Designing a minibinder against a Linum phytocyanin domain

The surface this binder covers on its target, a phytocyanin domain-containing protein from Linum, is a patch of strands and loops where aromatic rings lie beside arginines. The binder has 66 residues, forming three strands and a helix. Every structure and binding verdict here comes from computation, and none from experiment.

Target sequence: MEQSCFVSSAITALLLLLVHGQSLFAGATTYTVGGLDGWTMEQAKIWPKGKSFKAGDYLEFTYNYEFVNVITTAKKTEYDQCKLPVFGIYQSGRDFIRLHRGHNYFFSGMGGQCQLGFKMAIFAE

Starting binder: MKLVATMDIIEPGDPNHYYAVFMVEDEDGEFVADASFSEKNVSLEEFKKIAKEKFEEFVKKVKEAQ

A model of the two together, with the target as the first chain:
């Protein structure tokens, strides 16, 4: 039996779930990772220090897509091992990623960069 | 297994330039997948229409990967 969470032509039911989850939370904050420096190996390490993050906040990543990317995962094993996930691979040069509750892991998967420490872990309440 | 999917729309500052941020969670609220989509030189109404199509495609791919 097809167990679709509302991806078929049943748009009305999906819209009710989407509206419930989204639009009216005025408290969301957007953070620019690394500020003016953007998404770099140094900023991945230092930028999140002293900040408090909430589920539903957004991180903006800016970077040169020819040399760097953004990989996101909720799995600590993928983060620790620098393994590419099936989803959450960003290469546009400017991305907005929504924080989920709990641990949010980010790294650059290009050129052995993750193994060199181009990683960032963020906890969102 | 049921999935809960959401889409948020962000206007980062330029008129007629929008981002759509997609997220999928399971019934327990655990993260499953995310993606984003952006487009320039479109109205908000046109962007919402395109973004909805991209969102449905993304959710389908996430379900197929489960």
């Amino acid at each position: 039996m097809e167990q679709s969470c509302f991806v078929s032509s049943a748009i009305t039911a999906l819209l009710l779930l989407l509206v419930h989850g989204q639009s009216l939370f005025a408290g969301a904050t957007t953070y620019t990772v690394g500020g003016l420096d953007g998404w770099t190996m140094e900023q991945a390490k230092i930028w999140p220090k002293g900040k408090s993050f909430k589920a539903g906040d957004y991180l903006e990543f800016t970077y040169n897509y020819e040399f760097v990317n953004v990989i996101t995962t909720a799995k600590k094993t993928e983060y620790d091992q620098c393994k590419l996930p099936v989803f959450g691979i960003y290469q546009s040069g400017r991305d907005f990623i929504r924080l989920h509750r709990g641990h949010n892991y980010f790294f650059s998967g290009m050129g052995g960069q993750c193994q060199l420490g181009f990683k960032m872990a963020i906890f969102a309440e | 297994m049921k999935l809960v999917a959401t889409m948020d729309i962000i206007e980062p500052g330029d008129p007629n330039h929008y981002y759509a941020v997609f997220m999928v969670e399971d019934e327990d609220g655990e993260f499953v997948a995310d993606a984003s989509f952006s487009e320039k030189n479109v109205s908000l109404e046109e962007f919402k229409k395109i973004a909805k199509e991209k969102f449905e495609e993304f959710v389908k791919k996430v379900k197929e990967a489960q």

At the start, the binder's first two strands lie against target Y58, R94, F96 and R98. Its third strand reaches target Y90 and, with the helix, F87, while a loop meets target A74 and H100. Each mutant is built from and compared with the current lead, the best design so far.

Problem: Binder A35 makes a backbone hydrogen bond to target Y90, and helix residue V62 rests on target F87. Is A35L/V62L bad news for predicted binding?

Solution: Yes, very bad news, and no reliable pose emerges. Both swaps add bulk that may crowd the interface or the binder's own fold, but their effects cannot be separated.

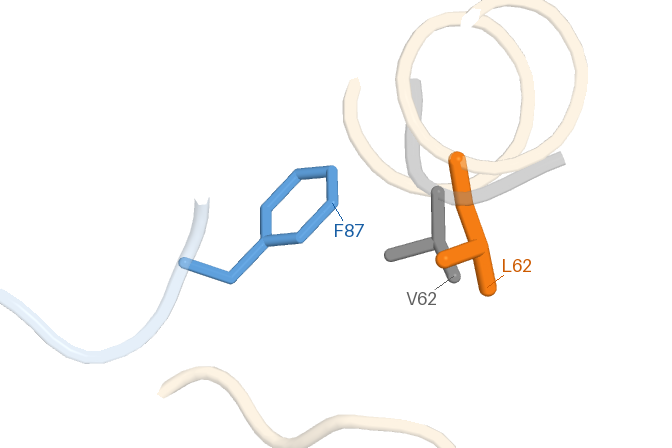
Binder V62L beside target F87, with the old side chain gray, the new one orange and target residues blue. These views use one predicted model apiece and draw its polar contacts as dashes; a bond that most other predictions lack is treated as absent in the text.

Problem: Binder E56, on the helix, has no lasting target contact. Claim: E56Q is a better predicted binder than the current lead. Agree or disagree?

Solution: Disagree; it is about equal, and the lead stays. The pose moves, but Q56 also makes no lasting contact, so the charge probably matters little.

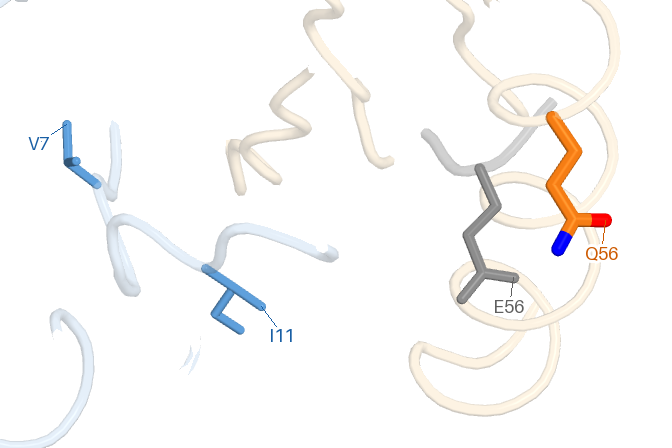
Binder E56Q with target V7 and I11.

Problem: Binder loop residue K2 has no stable contact, while helix residue F58 leans on target F87. Is K2Q/F58D predicted to be the better binder?

Solution: No, it is predicted far worse, with no trustworthy pose. Replacing a ring in a nonpolar contact with a charged aspartate is the likelier cause, though neither swap is tried alone.

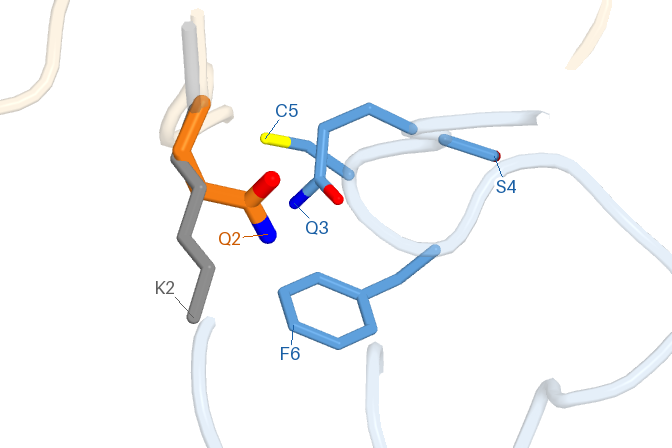
Binder K2Q with target Q3, S4, C5 and F6, overlaid on the earlier pose.

Problem: Binder V62 sits against target F87. Identify the impact of V62H on predicted binding strength.

Solution: It falls steeply, and the binder cannot be placed with confidence. Histidine, like the leucine tried here, is larger than valine, which suggests a tight space. Its polarity may add to the cost.

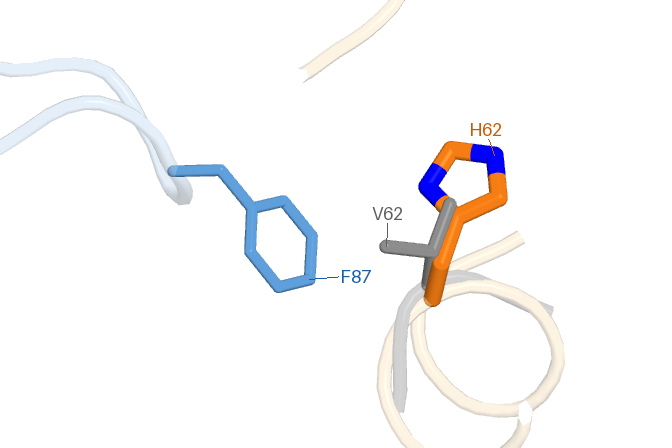
Binder V62H beside target F87, overlaid on the earlier pose.

Problem: Binder P12, in a loop, lies against target R94 and F96. Is P12V bad news for modelled binding?

Solution: Yes, it is bad news. In a shifted pose, V12 keeps F96 but loses R94. Proline's rigid ring may hold the loop in a shape that reaches both.

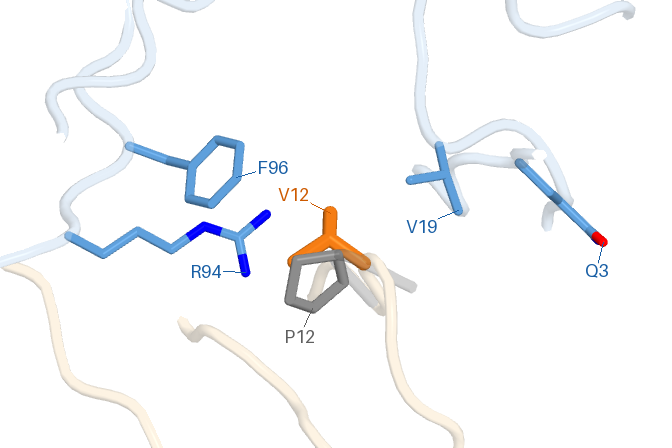
Binder P12V with target Q3, V19, R94 and F96, the old binder overlaid on the new pose.

Problem: Binder Y19, on the second strand, also presses on target R94 and F96. Claim: Y19F is expected to bind better than the current lead. Agree or disagree?

Solution: Agree, far better, and it becomes the lead. F19 keeps both partners, and the pose adjusts so that binder S36 meets target Y90. The ring seems to do the useful work, while tyrosine's hydroxyl may be costly to bury or may obstruct a closer fit.

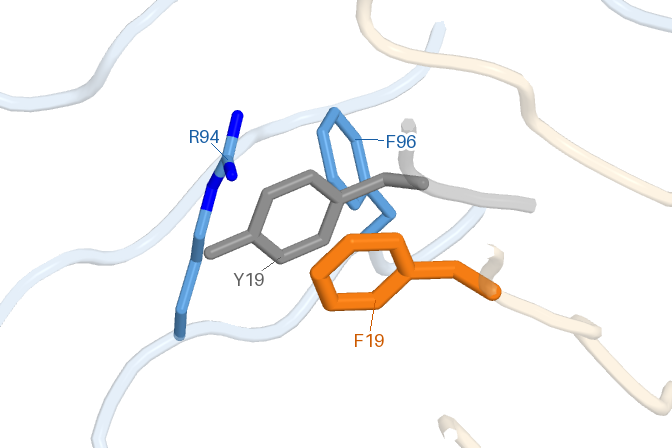
Binder Y19F beside target R94 and F96.

Problem: On the binder's first strand, T6 grazes target T12 and R98, and I10 nestles against target Y58 and F96. Binder loop residue E30 brushes target R101. Is T6D/I10P/E30D predicted to bind better?

Solution: No, it is predicted far worse and has no dependable pose. I10P is a natural suspect, since proline removes a branched nonpolar side chain and a backbone NH that strands use for pairing. The other swaps may contribute.

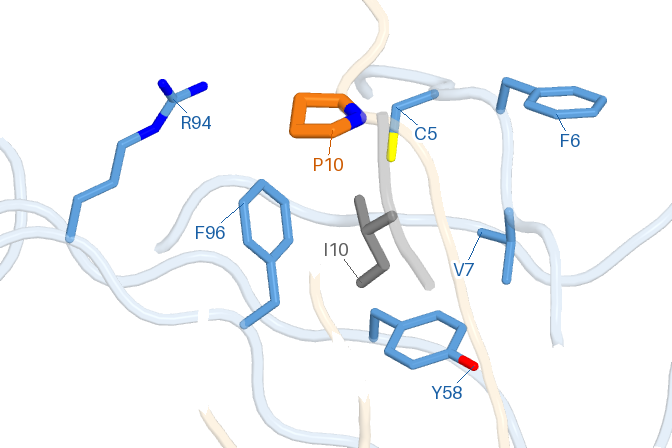
Binder I10P with target C5, F6, V7, Y58, R94 and F96, overlaid on the earlier pose.

Problem: Binder P12 and F19 both rest on target R94 and F96. Identify the impact of P12M/F19M on computed binding strength.

Solution: It drops sharply, leaving no reliable pose. Methionine is nonpolar but flexible, so the pair probably cannot reproduce the firm surface of two rings.

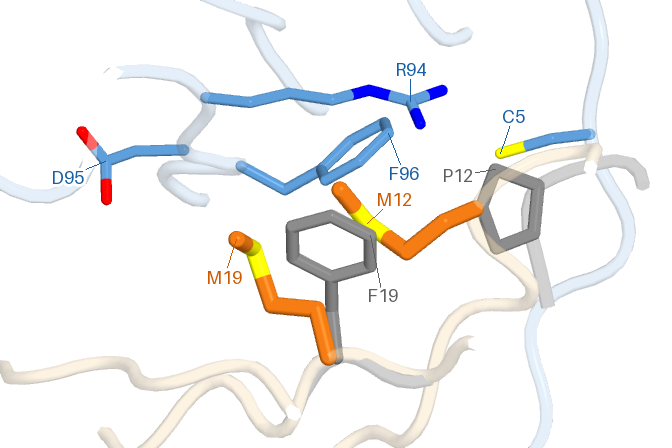
Binder P12M/F19M with target C5, R94, D95 and F96, overlaid on the earlier pose.

Problem: Binder F19 touches target R94 and F96, binder S36 touches target Y90, and binder F58 touches target F87. Is F19Q/S36L/F58I bad news for predicted binding?

Solution: Yes, very bad, and the pose becomes uncertain. Two aromatic rings vanish while a small third-strand residue grows, and any of these changes could spoil the fit.

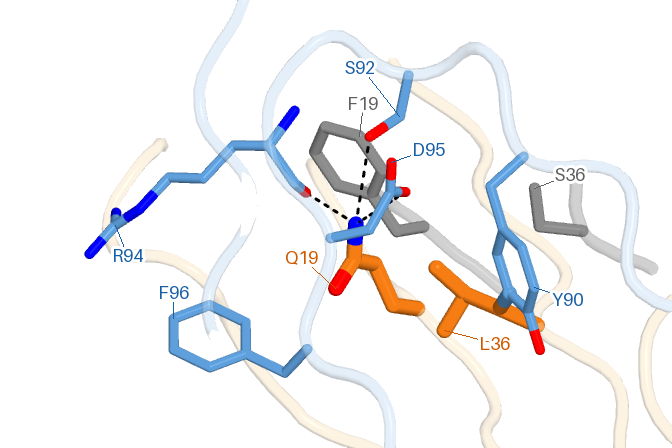
Binder S36L and F19Q with target Y90, S92, R94, D95 and F96.

Problem: Binder D8 hydrogen-bonds to target S9 and Y58, rests on that tyrosine and forms a salt bridge with target R98. Binder loop residue D14 pairs with target R94, and binder F19 lies on target R94 and F96. Claim: D8N/D14E/F19N improves predicted binding. Agree or disagree?

Solution: Disagree; it is far worse, with no convincing pose. D8N removes a charge and D14E lengthens a side chain. Every mutant lacking a ring at binder position 19 fares badly, which points to F19N, although each carries other swaps.

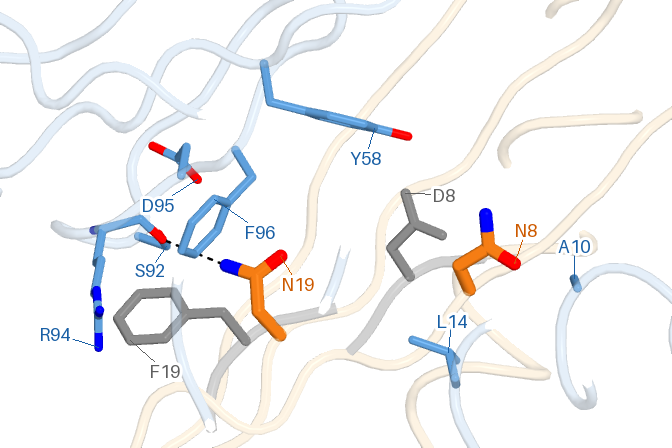
Binder D8N and F19N with target A10, L14, Y58, S92, R94, D95 and F96.

Problem: Binder F31, in a loop, contacts target A74 and H100, and third-strand D34 hydrogen-bonds to target Y90. Is F31L/D34P predicted to be the better binder?

Solution: Yes, it is predicted better and takes the lead. The pose shifts, L31 keeps only H100, and P34 gives up the hydrogen bond to settle against target F87 and G88. A compact nonpolar ring may suit that loop better than a carboxylate, but the gain belongs to the pair.

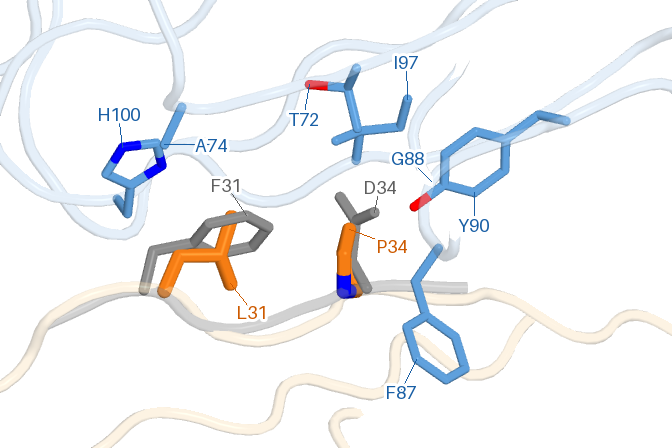
Binder D34P and F31L with target T72, A74, F87, G88, Y90, I97 and H100.

Problem: Binder loop residue E11 skims target H20. On the binder's second strand, H17 just reaches target R94 and M23 lies on target R98. Identify the impact of E11D/H17Y/M23W on predicted binding strength.

Solution: It increases, and all three swaps carry forward. D11 has no stable contact, Y17 now rests on R94, and W23 stays on R98. As the pose moves, binder K61 meets target F87 and binder D8 loses its salt bridge to R98. Broad rings lie well against arginine's flat charged group, a plausible reason for the shared gain.

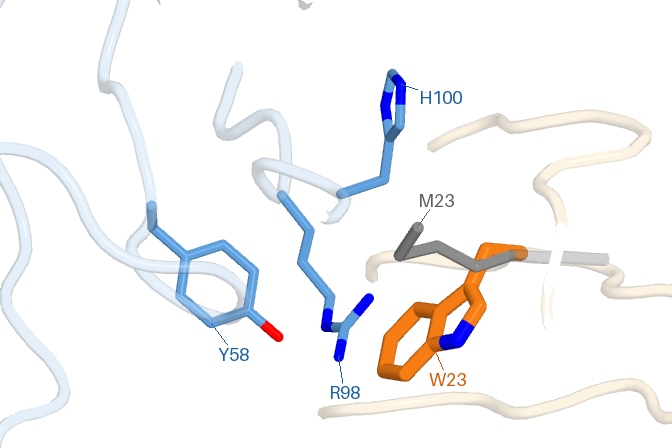
Binder M23W with target Y58, R98 and H100.

Problem: Binder D14 forms a salt bridge with target R94, while helix residue K63 has no regular partner on the target. Is D14N/K63A bad news for expected binding?

Solution: No, neither good nor bad, so the lead stands. N14 hydrogen-bonds to R94, A63 stays out of contact, and a shifted pose brings binder V59 onto target L15. A neutral hydrogen bond seems able to stand in for the salt bridge here.

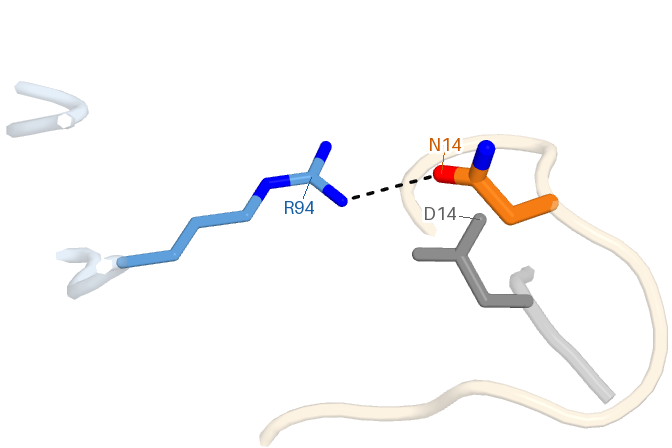
Binder D14N beside target R94.

Problem: Binder L31 leans on target H100. Claim: L31K is a better modelled binder than the current lead. Agree or disagree?

Solution: Disagree; it is far worse. K31 still touches H100, so the contacts alone do not explain the loss. A positive charge may be unwelcome in a partly covered spot near target R98.

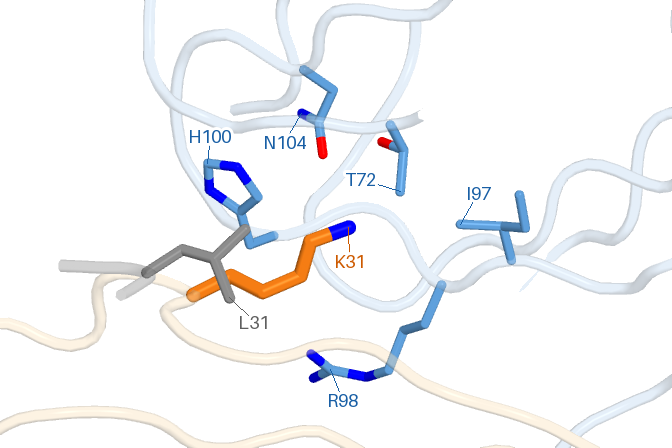
Binder L31K with target T72, I97, R98, H100 and N104.

Problem: Binder K52, on the helix, makes no sustained target contact. Is K52H predicted to bind better?

Solution: No, it is predicted comparable and is not kept. The pose changes, but H52 finds no steady partner either, which probably explains the tolerance.

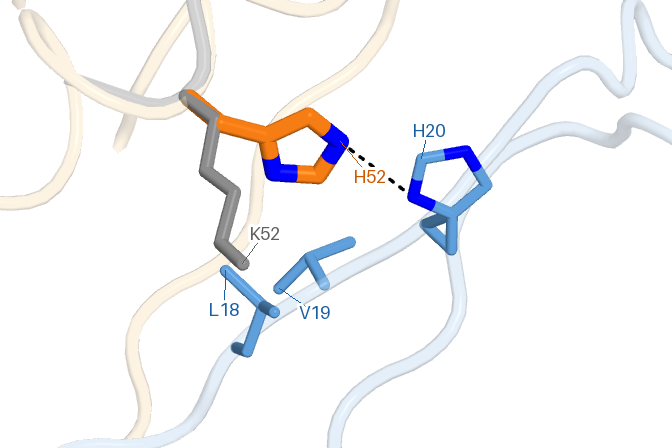
Binder K52H with target L18, V19 and H20, the old binder overlaid on the new pose.

Problem: Binder E56 still has no lasting target contact. Identify the impact of E56K on computed binding strength.

Solution: It is essentially unaffected, and the lead stays. The pose shifts and K56 remains unengaged. Negative, neutral and positive side chains all fare alike here, as fits a position outside the interface.

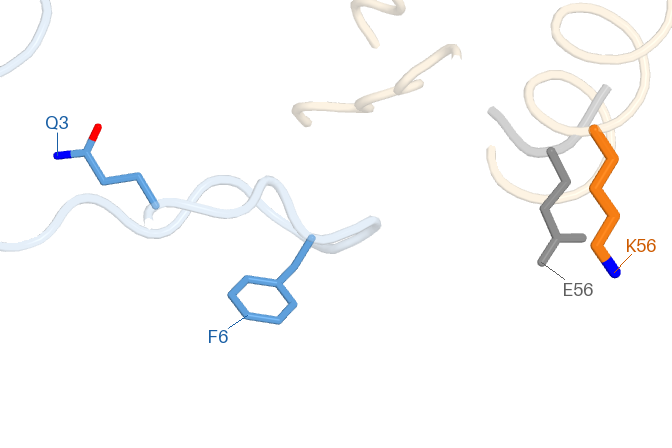
Binder E56K with target Q3 and F6.

Problem: Binder E25, on the second strand, lightly touches target R98. Is E25F bad news for predicted binding?

Solution: Yes, very bad news. F25 has no stable contact. In the altered pose, binder D8 regains its salt bridge to R98 and binder W23 adds target L99 and H100, while binder K61 leaves target F87. These contacts do not explain so large a loss; perhaps glutamate offers a useful loose attraction to R98.

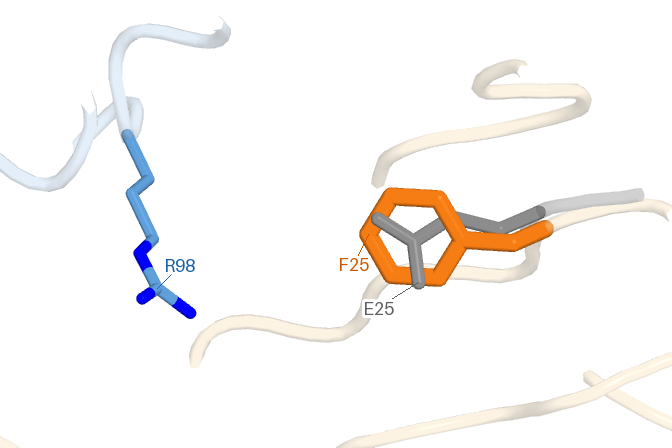
Binder E25F beside target R98.

Problem: Binder Y17 rests on target R94, and third-strand A33 on target F87. Claim: Y17V/A33L is predicted to outdo the current lead. Agree or disagree?

Solution: Disagree; it is worse. V17 loses R94, while L33 keeps F87. The pose moves, and binder V32 replaces L31 against target H100. Valine is probably too short to reach the arginine, though the larger leucine may also displace the strand.

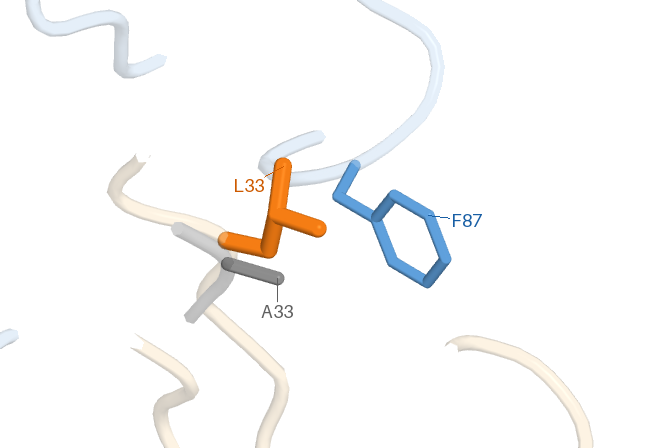
Binder A33L beside target F87.

Problem: Binder L31 sits against target H100. Is L31F, which restores the starting residue, predicted to be the better binder?

Solution: No, it is predicted comparable, so leucine stays. F31 also rests on H100, in a shifted pose. Either nonpolar side chain seems to serve, hinting that D34P supplies the earlier pair's gain, although the rest of the binder now differs.

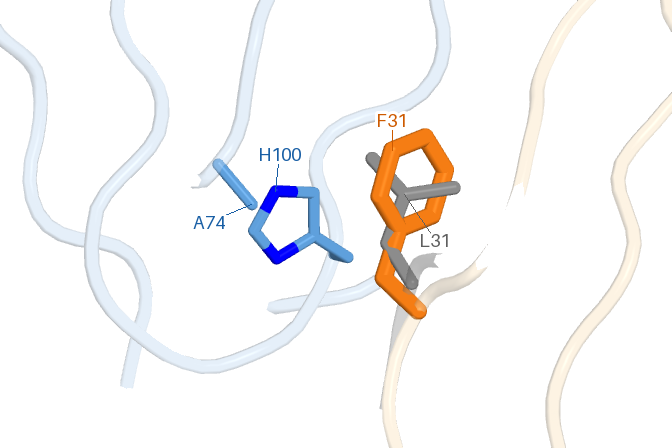
Binder L31F with target A74 and H100.

The best design overall carries E11D/H17Y/Y19F/M23W/F31L/D34P. It is predicted to bind far better than the start, with a confidently modelled interface.

Final binder: MKLVATMDIIDPGDPNYYFAVFWVEDEDGELVAPASFSEKNVSLEEFKKIAKEKFEEFVKKVKEAQ

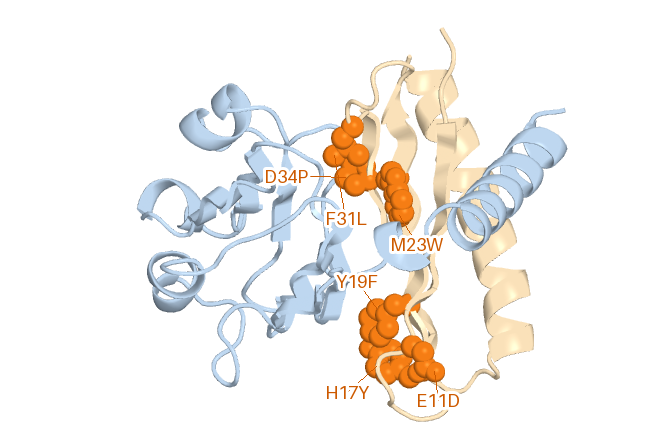
The final complex, with the target pale blue, the binder pale orange and side chains changed from the start as orange spheres.

The predictions favor a firm, largely nonpolar cover over target Y58, R94 and F96, supplied by binder I10, P12, F19 and V21. The clearest preferences are phenylalanine at binder position 19 and proline at 12. Around this core, binder D8 hydrogen-bonds to target Y58, and aspartate or asparagine at binder position 14 engages target R94. Aromatic Y17 and W23 on the binder appear to suit target R94 and R98, though they arrive together with another swap.

Target F87 is the other anchor, surrounded by binder A33, P34, F58, K61, V62 and A65, with binder S36 on target Y90 nearby. Against target H100, the predictions favor leucine or phenylalanine at binder position 31. Binder positions 52 and 56 tolerate the swaps tried.

The predictions disfavor lysine at binder position 31, histidine at 62, valine at 12 and phenylalanine in place of E25. On the weaker evidence of combined swaps, they also argue against removing the binder's rings at 17, 19 or 58, putting proline at 10, or enlarging its small residues at 33, 35 and 36.